# Side-chain swaps in a minibinder against 3-aminobutyryl-CoA deaminase

Target, 3-aminobutyryl-CoA deaminase: MNAVTAQLRIRIGQEEAHYGGELVDGARLLRLFGDLVTEITIRTDGDEGLLAEYSEVRFTAPVRPGDFIEATAQLVRSTKLRRFVALEARKVIASCDTSPSAAQPLAEPITVCTANAVTVVPKPKRSSPPDSSRHRSDKDTVLTGGR

Starting binder: GDDDDDEEDELYDRFFQALLEKYGISYREIRLISSLMNQISYEKIYAKAQGFSKEEIREILKKAADSLDPIAKKYLSPEARAFFLKEADKLINQ

Computed backbone of the complex, before any changes:
Amino acid sequence: MNAVTAQLRIRIGQEEAHYGGELVDGARLLRLFGDLVTEITIRTDGDEGLLAEYSEVRFTAPVRPGDFIEATAQLVRSTKLRRFVALEARKVIASCDTSPSAAQPLAEPITVCTANAVTVVPKPKRSSPPDSSRHRSDKDTVLTGGR
Amino acid sequence: GDDDDDEEDELYDRFFQALLEKYGISYREIRLISSLMNQISYEKIYAKAQGFSKEEIREILKKAADSLDPIAKKYLSPEARAFFLKEADKLINQ
């Protein structure tokens, strides 16, 4: 067993349409990725961990209410405390313009988002002196960049 | 390199230990705070990718934080909620 992976499939509901009314907020896809990264961390460490950052987030096609999104995660690298996860979301069923409820399975899934994520499993308790030295990186940060 | 990884892991470990010891915020509370902050951060990442102005992004994030505060009120100690609100404000105003 060399690969640690996770997968989720969701249907995008009408209530997911934000700002503009006809497209789904890409933050929804990042929430889905967060769930997958949590599963990866559970499988590697027996703990949900903490999402530390996303990098190289790309939104490559629109997502609409009625679409079905299938997202996958793969562990690609580990350090002592961190797990590095590659993420991709694909539209596998597309809503159609022909009527409010029409949709069609896609023979070729369409990538809608990719990202790299890092989770951290902190050690819950130990004796150590405090250290306040910190530097921000140029990457987009979700959890730890704002510290 | 590997030395950079060890240093970065050590920074994360010290940050989390400080939250537990200095601020008296439990690991369970750190996880909820992290989850709430992630929701705000996801909105920021997407809005930046869509090319929203700094002012538009700030407004989106304020609404997101306001919508999450009832959860913080319900499940976090007052000290942990104050920490969440402070961190959210930093993220909004970056």

All structures and binding outcomes described here were predicted computationally, and none was measured.

## 1. Glu8Ala + Asp9Leu + Ala49Gly

This step was predicted to impair binding severely. In helix 1, Asp9 had formed a salt bridge with the target's Arg82 and hydrogen bonds to its Thr79 and the backbone of Lys80 and Leu81. Leucine could make none of these and lay against target Lys123 as the binder moved. Ala8 traded target Arg82 for Val120, and Gly49 in helix 2 lost target Phe59. The starting binder remained the parent sequence.

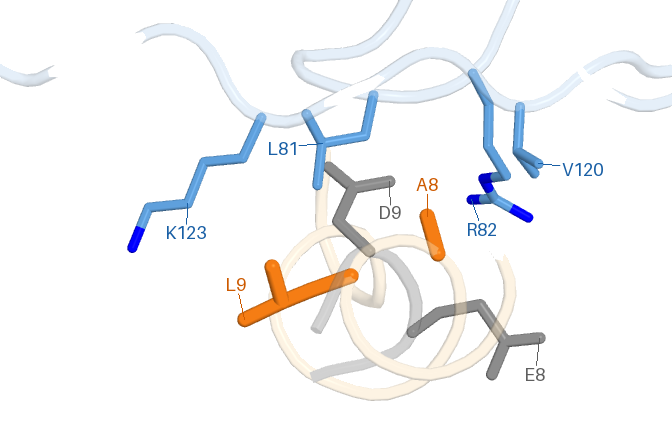
Asp9Leu and Glu8Ala near target Leu81, Arg82, Val120 and Lys123, with the old binder overlaid on the new pose, old side chains gray, new ones orange and target residues blue. Throughout, dashed lines are the polar contacts of just the one model drawn; the text follows the consensus of the predictions, so the two can differ.

## 2. Asp5Ser + Asn38His

The pair was predicted to impair binding and was dropped. Ser5 kept a main-chain hydrogen bond to target Arg82 but lacked the charge for aspartate's salt bridges to Arg77 and Arg82. In helix 2, His38 gained a hydrogen bond to the backbone of target Leu51, apparently too little compensation.

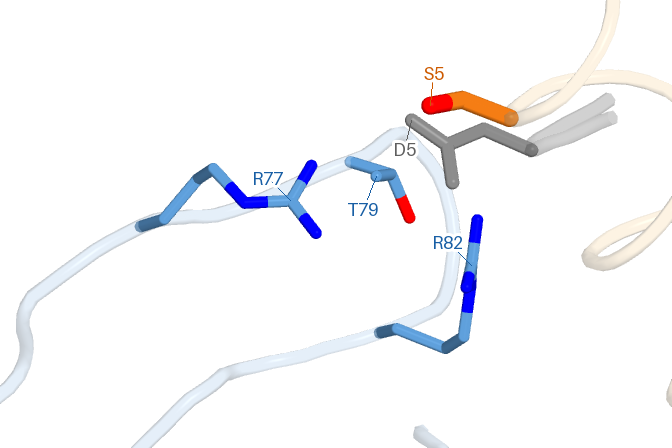
Asp5Ser beside target Arg77, Thr79 and Arg82.

## 3. Gln17Tyr + Glu21Asp + Ser41Leu

These swaps were predicted to improve binding, and all three entered the parent sequence. Tyr17 rested against target Pro130, whereas glutamine had touched Arg126 and hydrogen-bonded to the Lys123 backbone. Asp21 made no lasting contact, and Leu41 only grazed target Leu51 where serine had met Val142. Aromatic rings often sit well on proline, but the contacts offered no clear explanation for the gain.

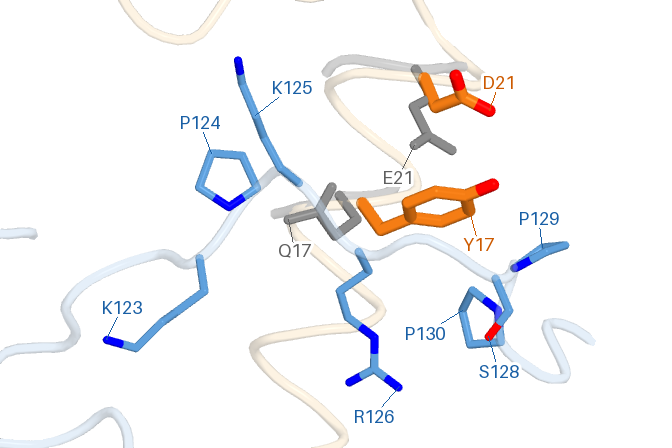
Gln17Tyr and Glu21Asp along the target stretch from Lys123 to Pro130.

## 4. Arg14Tyr + Tyr42Ala + Glu43Val

Here the swaps were predicted to impair binding, so the parent sequence stood. Tyr42 in helix 2 had covered the target's Ala27, Leu30, Arg31 and Tyr54, and the small alanine reached only Ala27 and Leu30. That loss of buried surface may have outweighed any relief from removing Glu43's charge beside target Asp25. Position 14 had little contact either way.

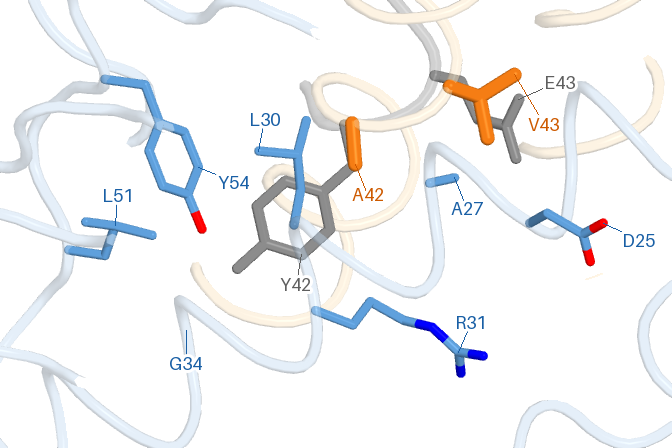
Tyr42Ala and Glu43Val near target Asp25, Ala27, Leu30, Arg31 and Tyr54.

## 5. Leu11Pro + Phe83Tyr

Binding was predicted to be greatly impaired, and neither swap was kept. Pro11 lost leucine's contact with target Arg134, while position 83 in helix 4 stayed off the interface. Proline cannot donate a backbone hydrogen bond and may have distorted helix 1, which would fit the binder's Asp5 letting go of target Arg82.

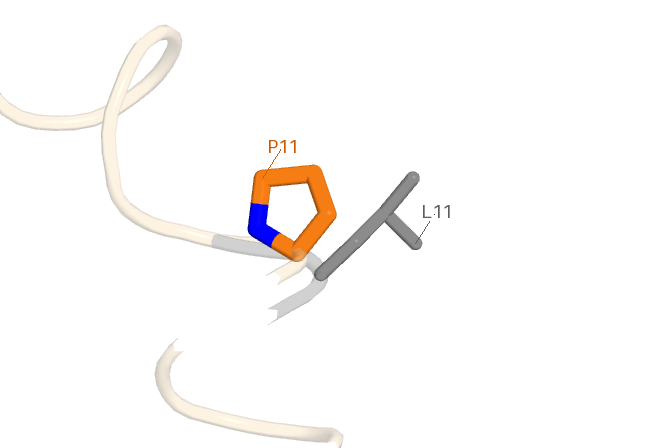
Leu11Pro, with the old binder overlaid on the new pose and no target residue near enough to draw.

## 6. Asp9Tyr + Gln39Trp + Tyr42Ile

This discarded set was predicted to impair binding sharply. Tyr9 leaned on the target's Lys80, Leu81 and Lys123 without reproducing aspartate's polar bonds, and the binder's Asp5 lost its salt bridges too. Ile42 retained tyrosine's partners and Trp39 made fuller contact with target Arg31, so helix 1 seemed the likelier source of trouble.

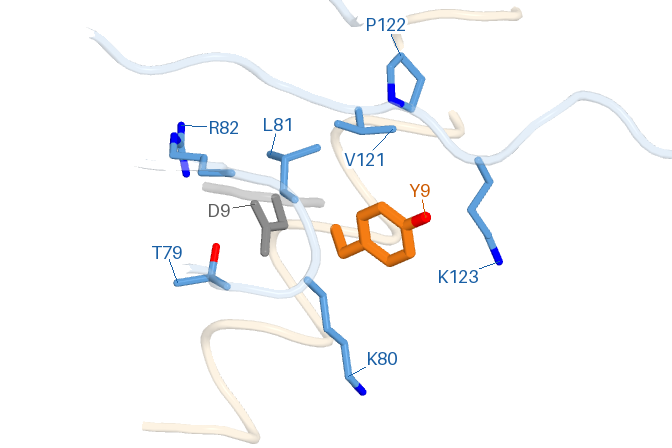
Asp9Tyr among target Thr79, Lys80, Leu81, Arg82 and Lys123.

## 7. Asp9Asn + Arg31Lys

These conservative swaps were predicted to impair binding heavily and were set aside. Asparagine matches aspartate in size but has no charge, and Asn9 kept only a contact with target Leu81. The binder's Asp5 again lost its salt bridges. In helix 2, Lys31 preserved the salt bridge to target Glu48, though not the contacts with Leu50 and the Gly49 backbone.

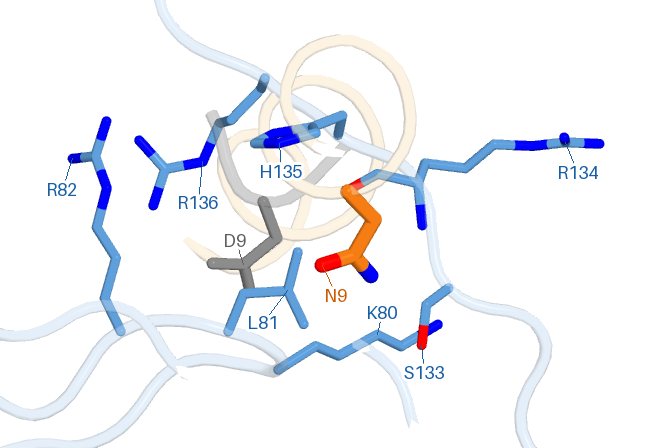
Asp9Asn near target Lys80, Leu81 and Arg82.

## 8. Arg31Gln + Ile45Gln

The two glutamines were predicted to impair binding strongly, leaving the parent sequence unchanged. Gln31 still touched target Leu50 but gave up the Glu48 salt bridge and the hydrogen bond to Gly49. Ile45 had nestled among the target's Leu30, Tyr54, Val57 and Phe59. Gln45 lost both aromatic partners while gaining a hydrogen bond to target Asp140, and its amide probably suited this greasy patch poorly.

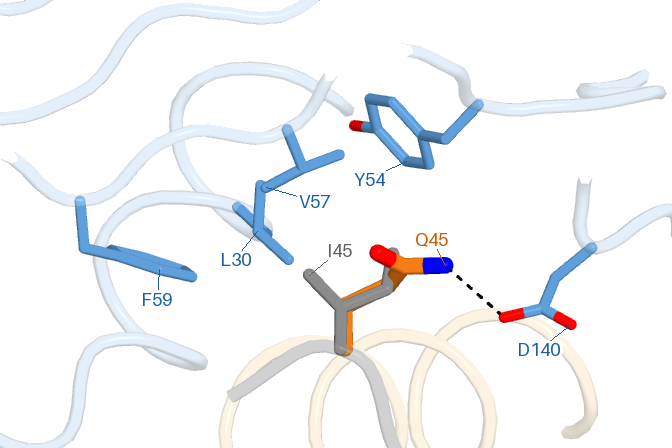
Ile45Gln with target Leu30, Tyr54, Val57, Phe59 and Asp140.

## 9. Arg31Leu + Glu43Ile + Ala49Val

This combination was predicted to impair binding substantially and went no further. Leu31, like glutamine, held only target Leu50. Ile43 brushed target Ala27, and Val49 kept alanine's contact with target Phe59. The missing positive charge opposite target Glu48 was a plausible cause, although the binder also repositioned.

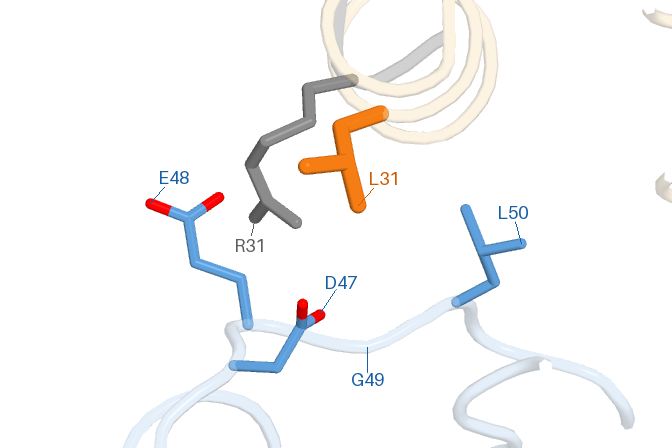
Arg31Leu facing target Asp47, Glu48, Gly49 and Leu50.

## 10. Glu43Met + Ile45Trp + Glu87Asp

The trio was predicted to impair binding markedly and was not retained. Trp45 touched the target's Tyr54 and Val57 but lost Leu30 and Phe59, and the binder's Tyr42 parted from target Arg31. The indole may have been too bulky for isoleucine's niche. Met43 met target Tyr19, while position 87 in helix 4 remained out of contact.

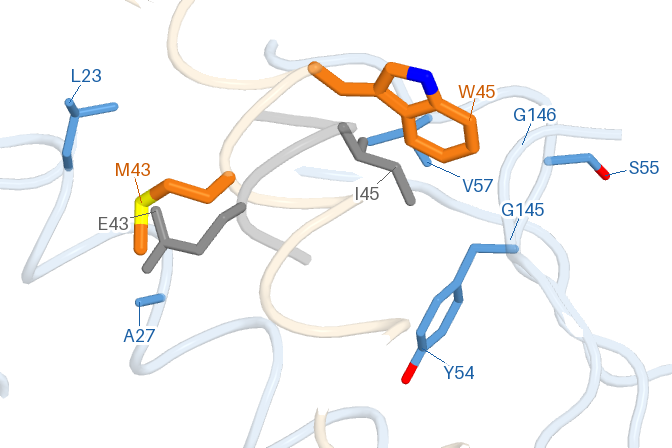
Ile45Trp and Glu43Met near target Leu23, Ala27, Tyr54 and Val57.

## 11. Asp5Ser + Phe16Glu + Lys22His

Predicted to impair binding severely, these swaps were also dropped. Phe16 in helix 1 had lain against the target's Leu50, Val120 and Pro122, a nonpolar surface ill suited to a carboxylate, and Glu16 merely skimmed target Leu143. Ser5 disengaged, and the binder's Asp9 lost its hydrogen bonds to the target loop. Position 22 had no lasting partner before or after.

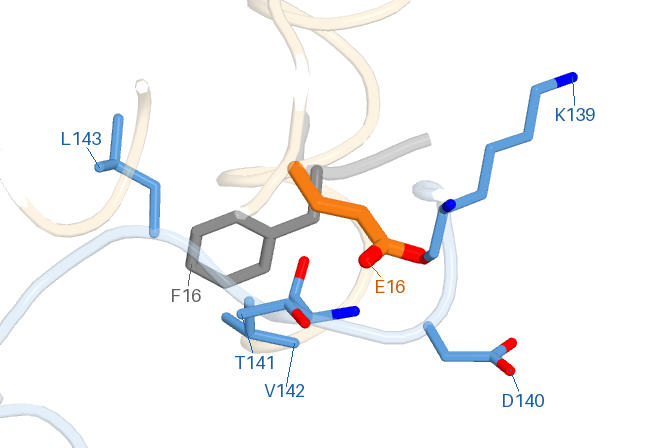
Phe16Glu near target Lys139 to Leu143, with the old binder overlaid on the new pose.

## 12. Glu8Asp + Asp9Phe + Tyr46Gln

This step was predicted to impair binding greatly, and the parent sequence stayed. Phe9 left the interface, while the binder's Asp8 inherited Asp9's contacts and its Asp4 took over much of Asp5's role. The target evidently still drew carboxylates to that site, perhaps at the cost of pulling helix 1 out of register. Gln46 hydrogen-bonded to target Asp25 and Gly26 but lost tyrosine's contact with Phe59.

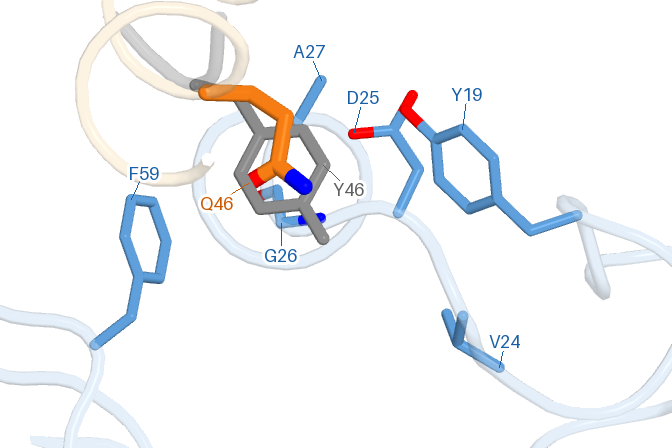
Tyr46Gln beside target Asp25, Gly26 and Phe59.

## 13. Asp13Gln + Ser34Asn

Together these were predicted to improve binding, and both joined the parent sequence. Gln13 exchanged a salt bridge with target Arg126 for contact with Leu81 and a hydrogen bond to the Lys123 backbone. In helix 2, serine had hardly reached the target, whereas Asn34 met its Leu50 and hydrogen-bonded to the Leu51 backbone.

As the binder resettled, its Tyr17 bonded to the backbone of target Lys123 and Lys125 and its Asp6 paired with target Lys80, though its Phe16 lost target Leu50 and Val120. Amides suit exposed main chain, which may explain the gain, but neither swap was tried alone.

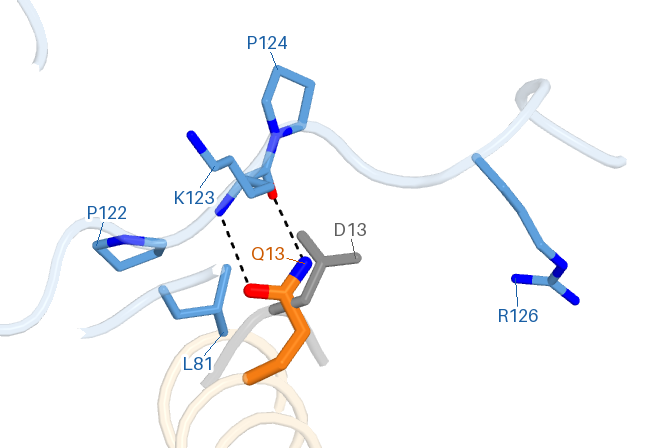
Asp13Gln near target Leu81, Lys123 and Arg126.

## 14. Glu8Gln + Asp9Tyr + Lys22Glu

Against the new parent sequence, this set was predicted to impair binding sharply and was discarded. Tyr9 kept only target Leu81, once more forfeiting aspartate's polar network. Gln8 left target Arg82, and Glu22 lost lysine's faint contacts with target Arg136 and Asp138.

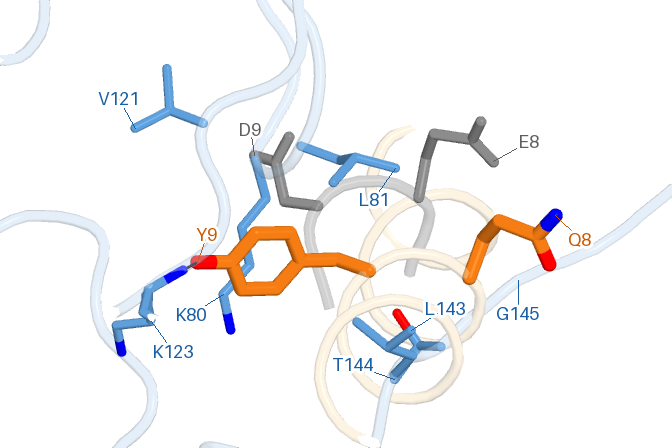
Asp9Tyr and Glu8Gln near target Lys80, Leu81, Lys123 and Leu143.

## 15. Tyr17Asp + Arg31Lys

Binding was predicted to stay about the same, so the swaps were not adopted. Lys31 reproduced arginine's contacts, including the salt bridge to target Glu48, which pointed to Asp9Asn as the likelier problem in step 7. Asp17 lost tyrosine's hydrogen bonds to the backbone of target Lys123 and Lys125, suggesting that these were dispensable here.

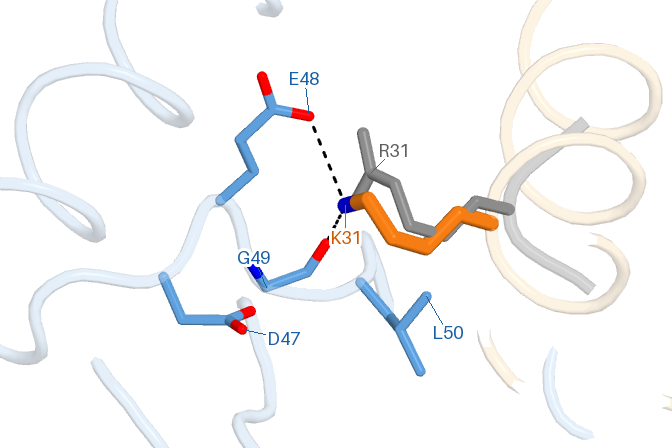
Arg31Lys opposite target Asp47, Glu48, Gly49 and Leu50.

## 16. Asp5Glu + Arg31Lys

This pair was predicted to leave binding essentially unchanged, and the parent sequence was kept. Glu5 retained the salt bridge to target Arg77 and the main-chain bond to Arg82, though not the Arg82 salt bridge. Lys31 still paired with target Glu48 but lost Gly49 and Leu50. Preserving the charges appeared to matter more than exact side-chain shape.

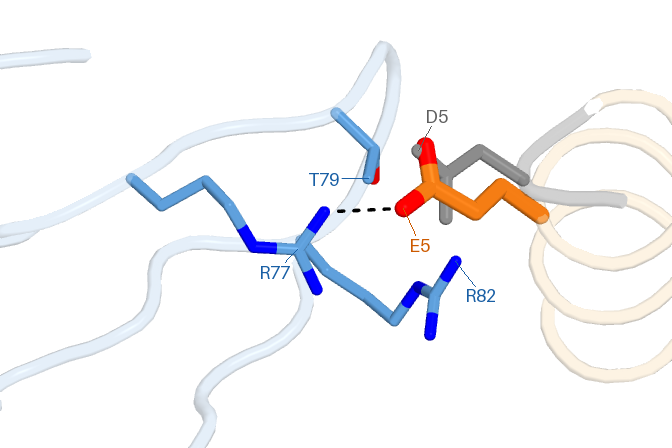
Asp5Glu beside target Arg77, Thr79 and Arg82.

## 17. Phe16Arg + Lys22Ile

The swaps were predicted to impair binding strongly and were not carried forward. Arg16 touched target Leu50 instead of Pro122, and Ile22 had no lasting partner. The binder's Asp5 and Asp9 lost bonds to the target's Arg77, Arg82 and Thr79. As in step 11, a charge in place of Phe16 may have unseated helix 1.

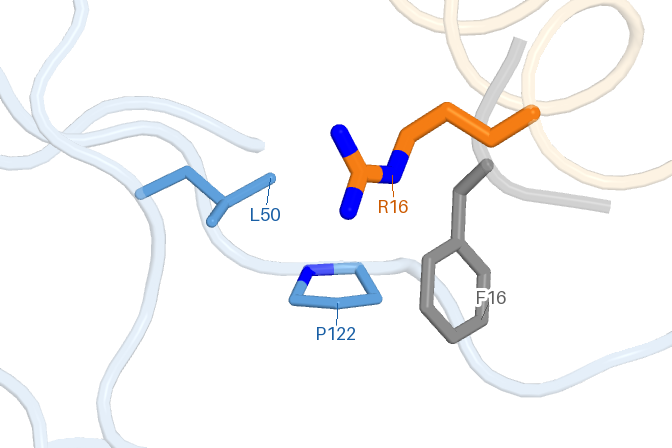
Phe16Arg near target Leu50 and Pro122.

## What the target wants from a binder

The best design carried Asp13Gln + Gln17Tyr + Glu21Asp + Ser34Asn + Ser41Leu, from steps 3 and 13. It was predicted to bind better than the starting binder, with a confidently modelled interface.

Final binder: GDDDDDEEDELYQRFFYALLDKYGISYREIRLINSLMNQILYEKIYAKAQGFSKEEIREILKKAADSLDPIAKKYLSPEARAFFLKEADKLINQ

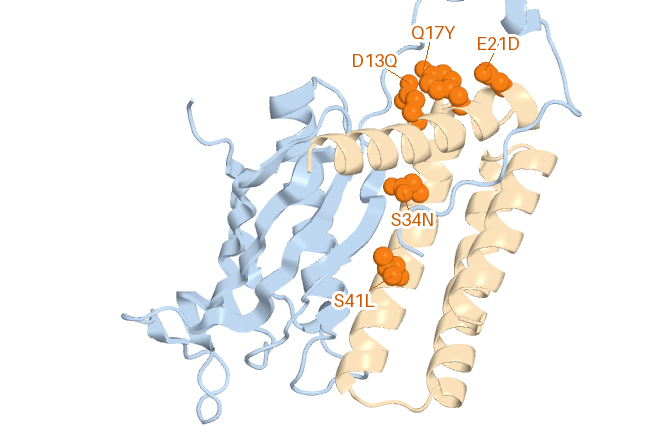
The final complex, with the target pale blue, the binder pale orange and side chains that differ from the start as orange spheres.

Since swaps always came in groups, preferences at single positions remained inferences. In helix 1, the predictions favored Asp9 against the target's Thr79 to Arg82 segment, as every step replacing it fared much worse. They also favored an acid at position 5, facing target Arg77, and the nonpolar ring of Phe16 beside target Pro122.

In helix 2, they favored arginine or lysine at position 31, opposite target Glu48. The target's patch of Leu30, Tyr54, Val57 and Phe59 appeared best served by a large side chain at 42, isoleucine at 45 and tyrosine at 46. Gln13 and Asn34, whose amides reached the target's backbone, were favored as a pair.

The changes to avoid, by these predictions, were neutralizing positions 5, 9 or 31, charging position 16, shrinking Tyr42 to alanine, making position 45 polar or oversized, and putting proline into helix 1.